The target is a STAS domain-containing protein.

Target sequence: MTKVHSEHVDIVVSGTIKTIANAQTIKEAIRKTHEQHPDTIINLIIKDSFIITSSVIGYVIKSIEMDKIALHVNVGSEELYEMLEDMNLIDVMNVRKAYRCAKA

Starting nanobody sequence: QVQLQESGGGLVQAGGSLRLSCAASGRIFSNFPSGWYRQAPGKEREFVATINFFGTIKYADSVKGRFTISRDNAKNTVYLQMNSLKPEDTAVYYCAANSSISLGWGEDPDDFHYWGQGTQVTVSS

All structures and binding changes described here are computed rather than measured, and reflect how a structure prediction model rates each variant's interface.

## Variant 1: W105F

The CDR3 mutation W105F is predicted to boost binding. Tryptophan rests against target G15, T16, N22 and T25 and hydrogen-bonds to the T16 backbone. Phenylalanine gives up that bond and the G15 contact, but reaches the hydrophobic target residues V13, I17 and I26 and pairs its backbone with S14, suggesting that the smaller ring seats more deeply. This variant becomes the parent sequence.

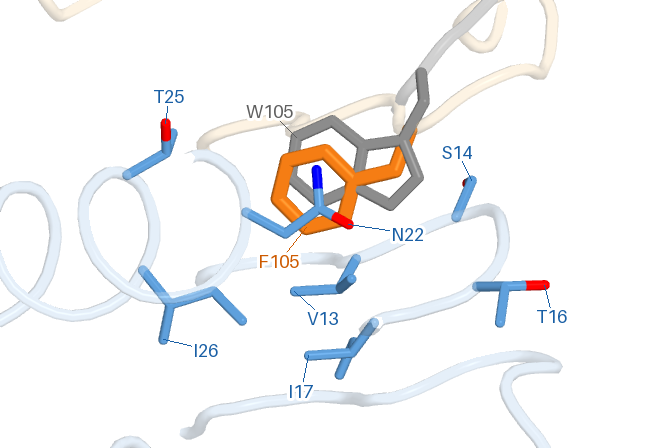
W105F beside target V13, I17 and I26, with the old side chain gray, the new one orange and target residues blue. Only one of the repeated predictions is pictured each time, with dashes for its possible hydrogen bonds; a bond that most other predictions lack is treated as absent in the text.

## Variant 2: N31I, S100R, I101P

With N31I, S100R and I101P, the nanobody scores far below the parent sequence and cannot be placed reliably. In the parent, binder N31 hydrogen-bonds to target Q36, S100 touches target D10, and I101 pairs its backbone with target D10 and V12. Proline lacks the amide hydrogen needed for such strand-like pairing, making it a plausible, though unisolated, cause.

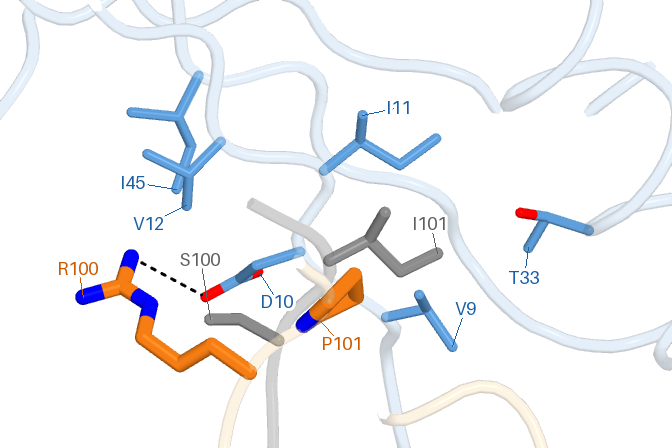
I101P and S100R near target V9, D10, I11 and V12.

## Variant 3: N31K, S100Q, S102R

Predicted binding is much weaker with N31K, S100Q and S102R. Binder Q100 gains a hydrogen bond to target D10, but K31 merely leans on target Q36, where asparagine forms a hydrogen bond. Binder R102 also brings a positive charge close to target K47, and repulsion may add to the cost.

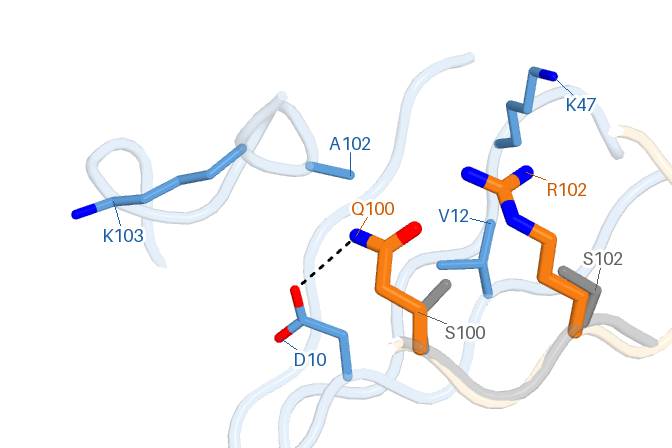
S100Q and S102R with target D10, V12 and K47.

## Variant 4: N31K

On its own, N31K is expected to give a far weaker binder. No dependable pose emerges, so the lysine's contacts are unknown. This mutation could account for the previous result by itself, and suggests that asparagine's short, neutral amide suits target Q36 better than a long, charged side chain.

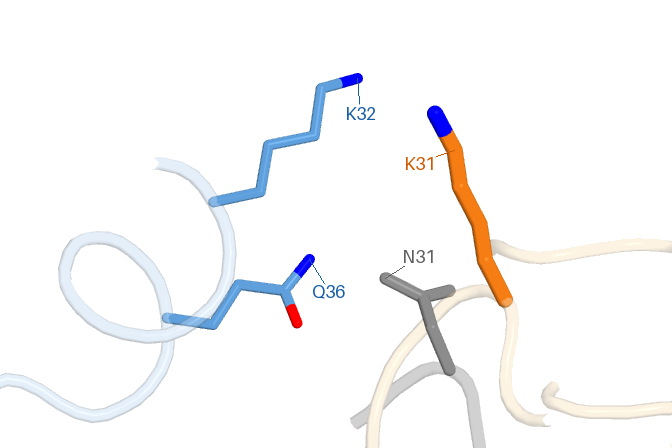
N31K next to target K32 and Q36.

## Variant 5: S30I, S100F, G106D

The combination of S30I, S100F and G106D scores above the parent sequence. Binder I30 keeps the backbone hydrogen bond to target H37 and adds packing against it, while F100 covers target V12 as well as D10. Where glycine has no stable partner, D106 forms a salt bridge with target K18 and a hydrogen bond to the target T16 backbone. Extra buried surface and charge pairing may both help, and all three mutations are carried forward.

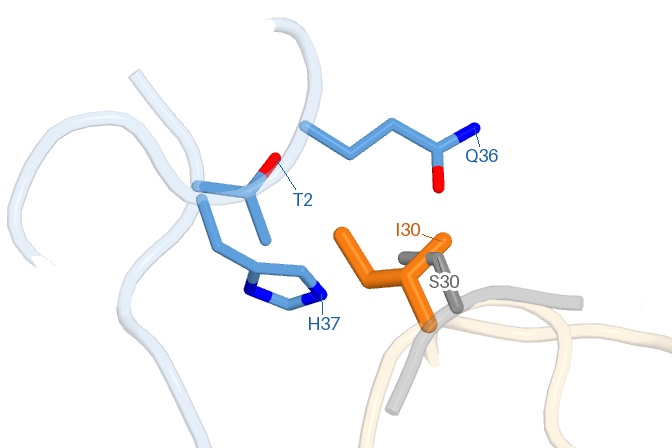
S30I alongside target T2, Q36 and H37.

## Variant 6: I30P, G104E, D106N

Together, I30P, G104E and D106N are predicted to diminish binding sharply. The complex is too uncertain to interpret, but the parent offers clues. Asparagine cannot sustain the salt bridge to target K18, proline may disturb the backbone bond to target H37, and glutamate may crowd target S14, which glycine only grazes.

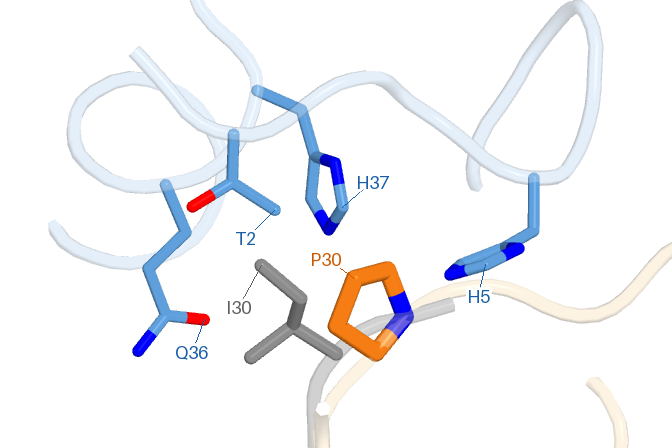
I30P laid onto the parent's pose, near target Q36 and H37.

## Variant 7: I30R, I101P, E107T

The variant carrying I30R, I101P and E107T is expected to be a much weaker binder, and its position is unresolved. In the parent, binder I30 lies against target Q36 and H37, and binder E107 against target S14 and G15. Either contact could suffer, and proline at 101 again probably interrupts backbone pairing.

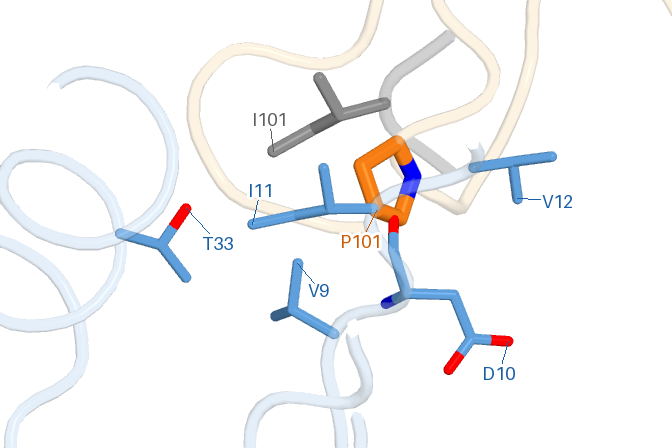
I101P superimposed on the parent's pose, with target V9 through V12.

## Variant 8: F32Y, K58N, S102P

Predicted binding is stronger with F32Y, K58N and S102P. Their own contacts do not explain why: binder positions 32 and 58 have no persistent target partner before or after, and proline, like serine, only brushes target V12. Elsewhere, binder I30 gains a backbone hydrogen bond to target Q36 and D106 settles against target G15 and T16, although binder E107 loses its bond to G15. Proline may stiffen CDR3 in a suitable shape, but its effect is not isolated. All three mutations enter the parent sequence.

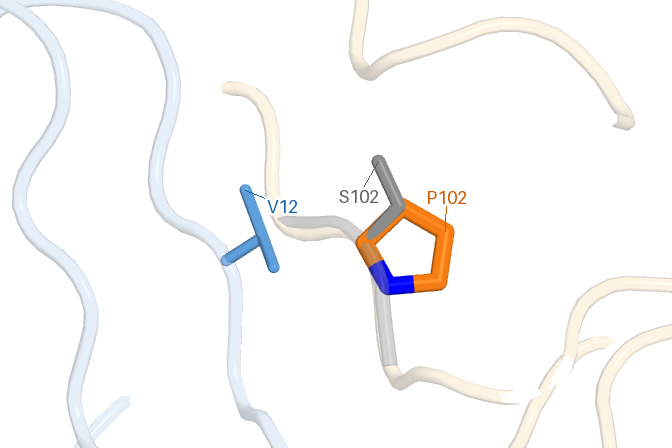
S102P beside target V12.

## Variant 9: F29S, I30S, F105L

Introducing F29S, I30S and F105L gives a variant that scores far below the parent sequence, with no trustworthy pose. Each mutation trims a hydrophobic side chain: binder F29 normally meets target V9 and H37, I30 meets target Q36 and H37, and F105 fills the patch around target V13, I17 and I26. Lost packing is the likely cause.

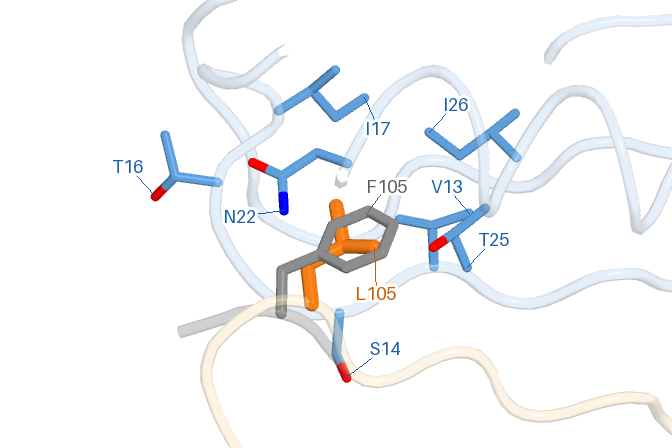
F105L among target V13, I17, N22, T25 and I26.

## Variant 10: I28T, F100L, D110L

I28T, F100L and D110L are jointly predicted to diminish binding. Binder L100 still touches target D10 and V12, and T28 loses only glancing contacts near the target's N-terminus. The clearest loss is the salt bridge from binder D110 to target K47, although its share of the effect is unknown.

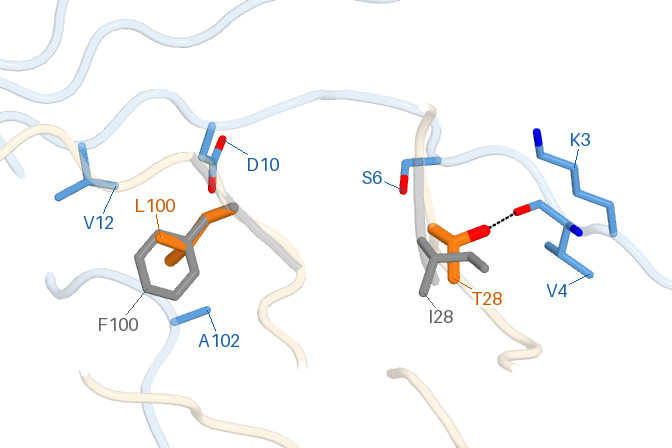
F100L and I28T with target V4, S6, D10 and V12.

## Variant 11: I101M

The single mutation I101M makes predicted binding much weaker. Methionine preserves the backbone pairing and the contact with target I11, but exchanges target V9 for A29. Binder F29 also loses target V9, and I30 loses target Q36. Hydrophobicity alone thus seems insufficient, and isoleucine's branched shape may support both the strand and neighbouring CDR1.

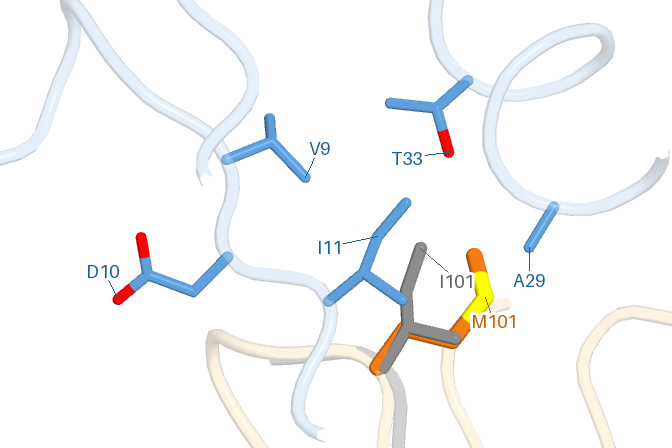
I101M amid target V9, I11 and A29.

## Variant 12: I101P, D110I, H113D

A far weaker binder is expected from I101P, D110I and H113D, and no reliable complex is obtained. Besides placing proline in the paired strand, these mutations remove the charge that partners target K47 and replace the histidine resting on target K103. Their effects cannot be separated.

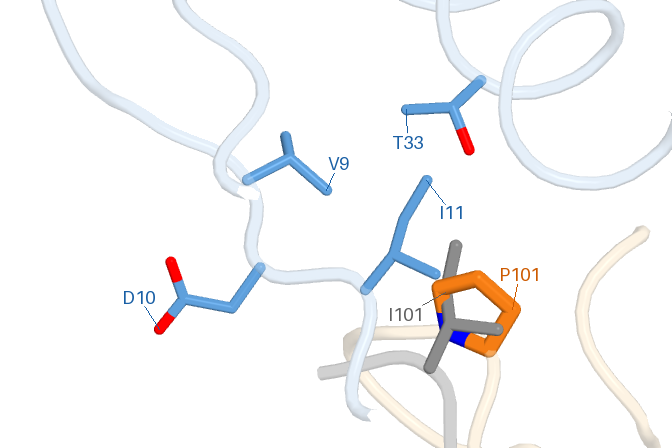
I101P facing target V9, D10 and I11.

## Variant 13: I30T, I101H, L103F

With I30T, I101H and L103F, predicted binding is far weaker and the binding mode is undetermined. In the parent, binder I101 and L103 both contact target I11, and L103 extends to target V13, T25 and I26. Rigid rings may fit poorly here, while threonine offers less nonpolar surface to target H37.

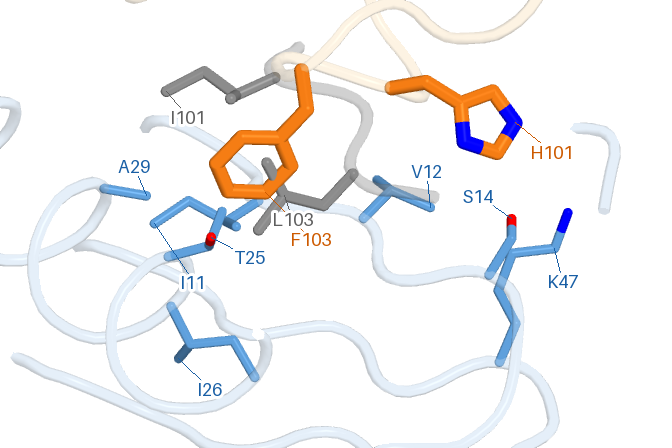
L103F and I101H laid onto the parent's pose, near target I11, T25 and I26.

## Variant 14: I30M, F100R, L103Y

Combining I30M, F100R and L103Y is predicted to diminish binding greatly, leaving no credible pose. Tyrosine would bring bulk and a hydroxyl into leucine's largely hydrophobic site between the target's strand and helix. This fits the previous variant, but altered packing at binder positions 30 and 100 could also be responsible.

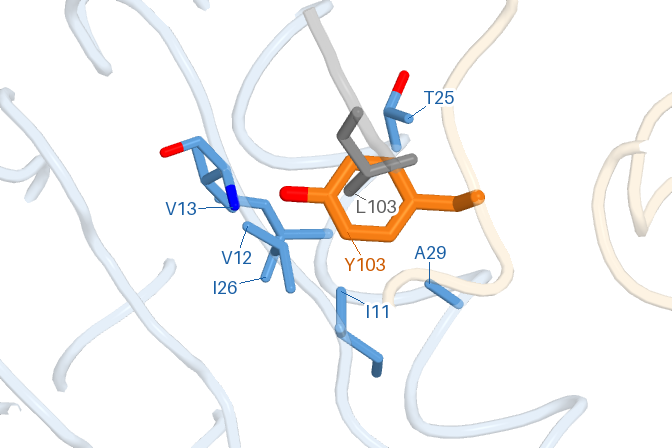
L103Y overlaid on the parent's pose, with target I11, V13, T25 and I26.

## Variant 15: F53I

The CDR2 variant F53I scores far below the parent sequence. Phenylalanine spans K32 and T33 on the target helix, whereas isoleucine reaches only K32. Binder F54 picks up a contact with K32, but I30 loses target Q36 and D106 packs less against target T16. The ring's reach may therefore steady the wider interface.

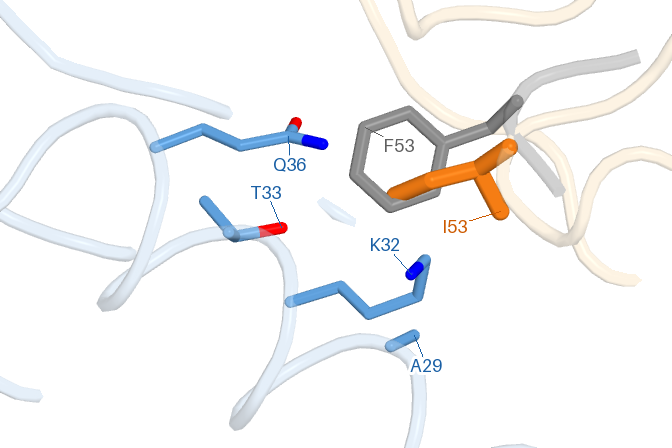
F53I against target A29, K32, T33 and Q36.

## Variant 16: E107S

E107S is expected to produce a much weaker binder. Glutamate sits near the like-charged target D48, but also lies against target S14 and G15, which serine scarcely reaches. CDR1 contacts with target V9 and Q36 are disturbed too. The lost packing apparently outweighs any relief from repulsion.

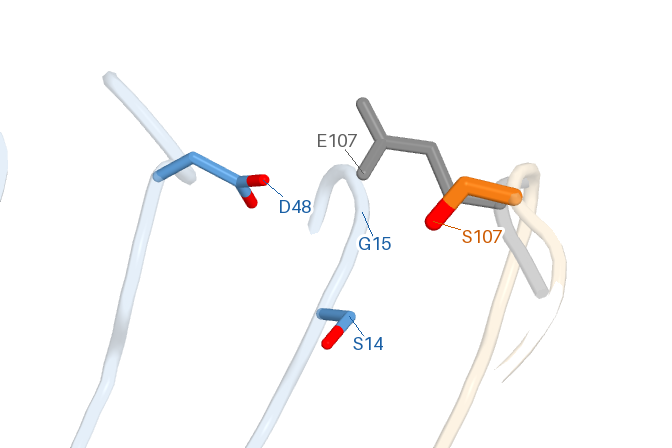
E107S near target S14, G15 and D48.

## Variant 17: R27G, I28Y, P102L

Predicted binding is much weaker after R27G, I28Y and P102L. Glycine removes the hydrogen bond to target H8, tyrosine finds no lasting partner, and leucine makes fuller contact with target V12. The nanobody also shifts, and its F29 leaves target V9 and H37, so a local gain seems to come with a broader loss in CDR1.

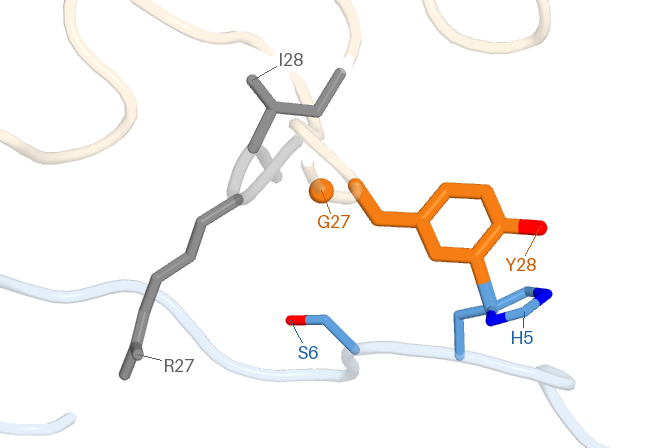
I28Y and R27G near target H5 and S6, with the parent laid onto the new pose.

## Variant 18: P102R

By itself, P102R scores far below the parent sequence. Proline only skims target V12, and arginine adds a hydrogen bond to target S14, yet binder I101 loses target V9 and E107 loses target S14 and G15. Position 102 appears to matter more for loop shape than for direct contact.

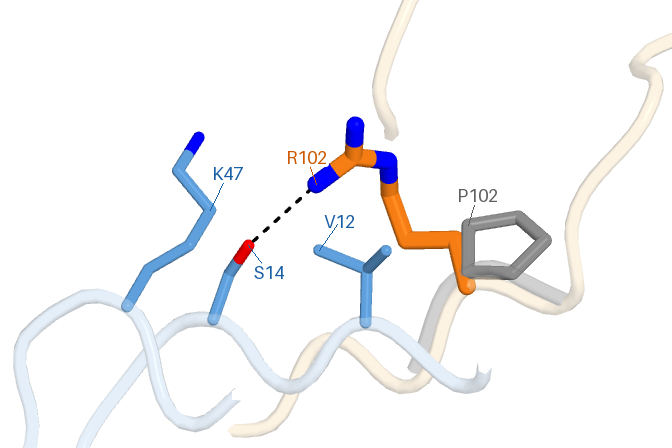
P102R with target V12, S14 and K47.

## The resulting design

Variant 8 is the best overall and is expected to be a far stronger binder than the starting nanobody. It carries S30I, F32Y, K58N, S100F, S102P, W105F and G106D.

Final sequence: QVQLQESGGGLVQAGGSLRLSCAASGRIFINYPSGWYRQAPGKEREFVATINFFGTINYADSVKGRFTISRDNAKNTVYLQMNSLKPEDTAVYYCAANSFIPLGFDEDPDDFHYWGQGTQVTVSS

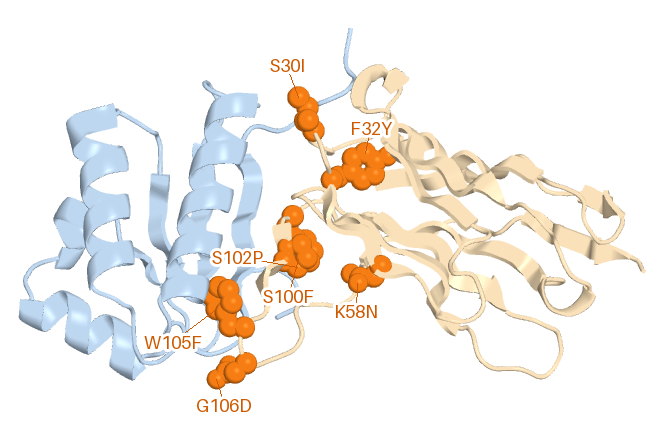
The whole final complex, with the target pale blue, the binder pale orange and side chains that differ from the start as orange spheres.

## What the target asks of a binder

The predictions favor a CDR3 that pairs its backbone with target D10, V12 and S14 and presents well-fitted hydrophobic side chains to the adjoining strand and helix surface. Single mutations support isoleucine over methionine at binder position 101 and phenylalanine over tryptophan at 105, as well as proline over arginine at 102. Support for F100 and L103 comes only from combined mutations.

Around this core, the favored binder places acidic D106 and D110 opposite target K18 and K47, and retains E107 against target S14 and G15. It also keeps hydrophobic F29 and I30 near target H37, the N31 amide beside target Q36, and aromatic F53 on the target helix.

The predictions disfavor lysine at binder position 31 and the smaller side chains tried at 53 and 107. With less certainty about individual causes, they also argue against proline at 101, bulky residues at 102 and aromatic rings at 103.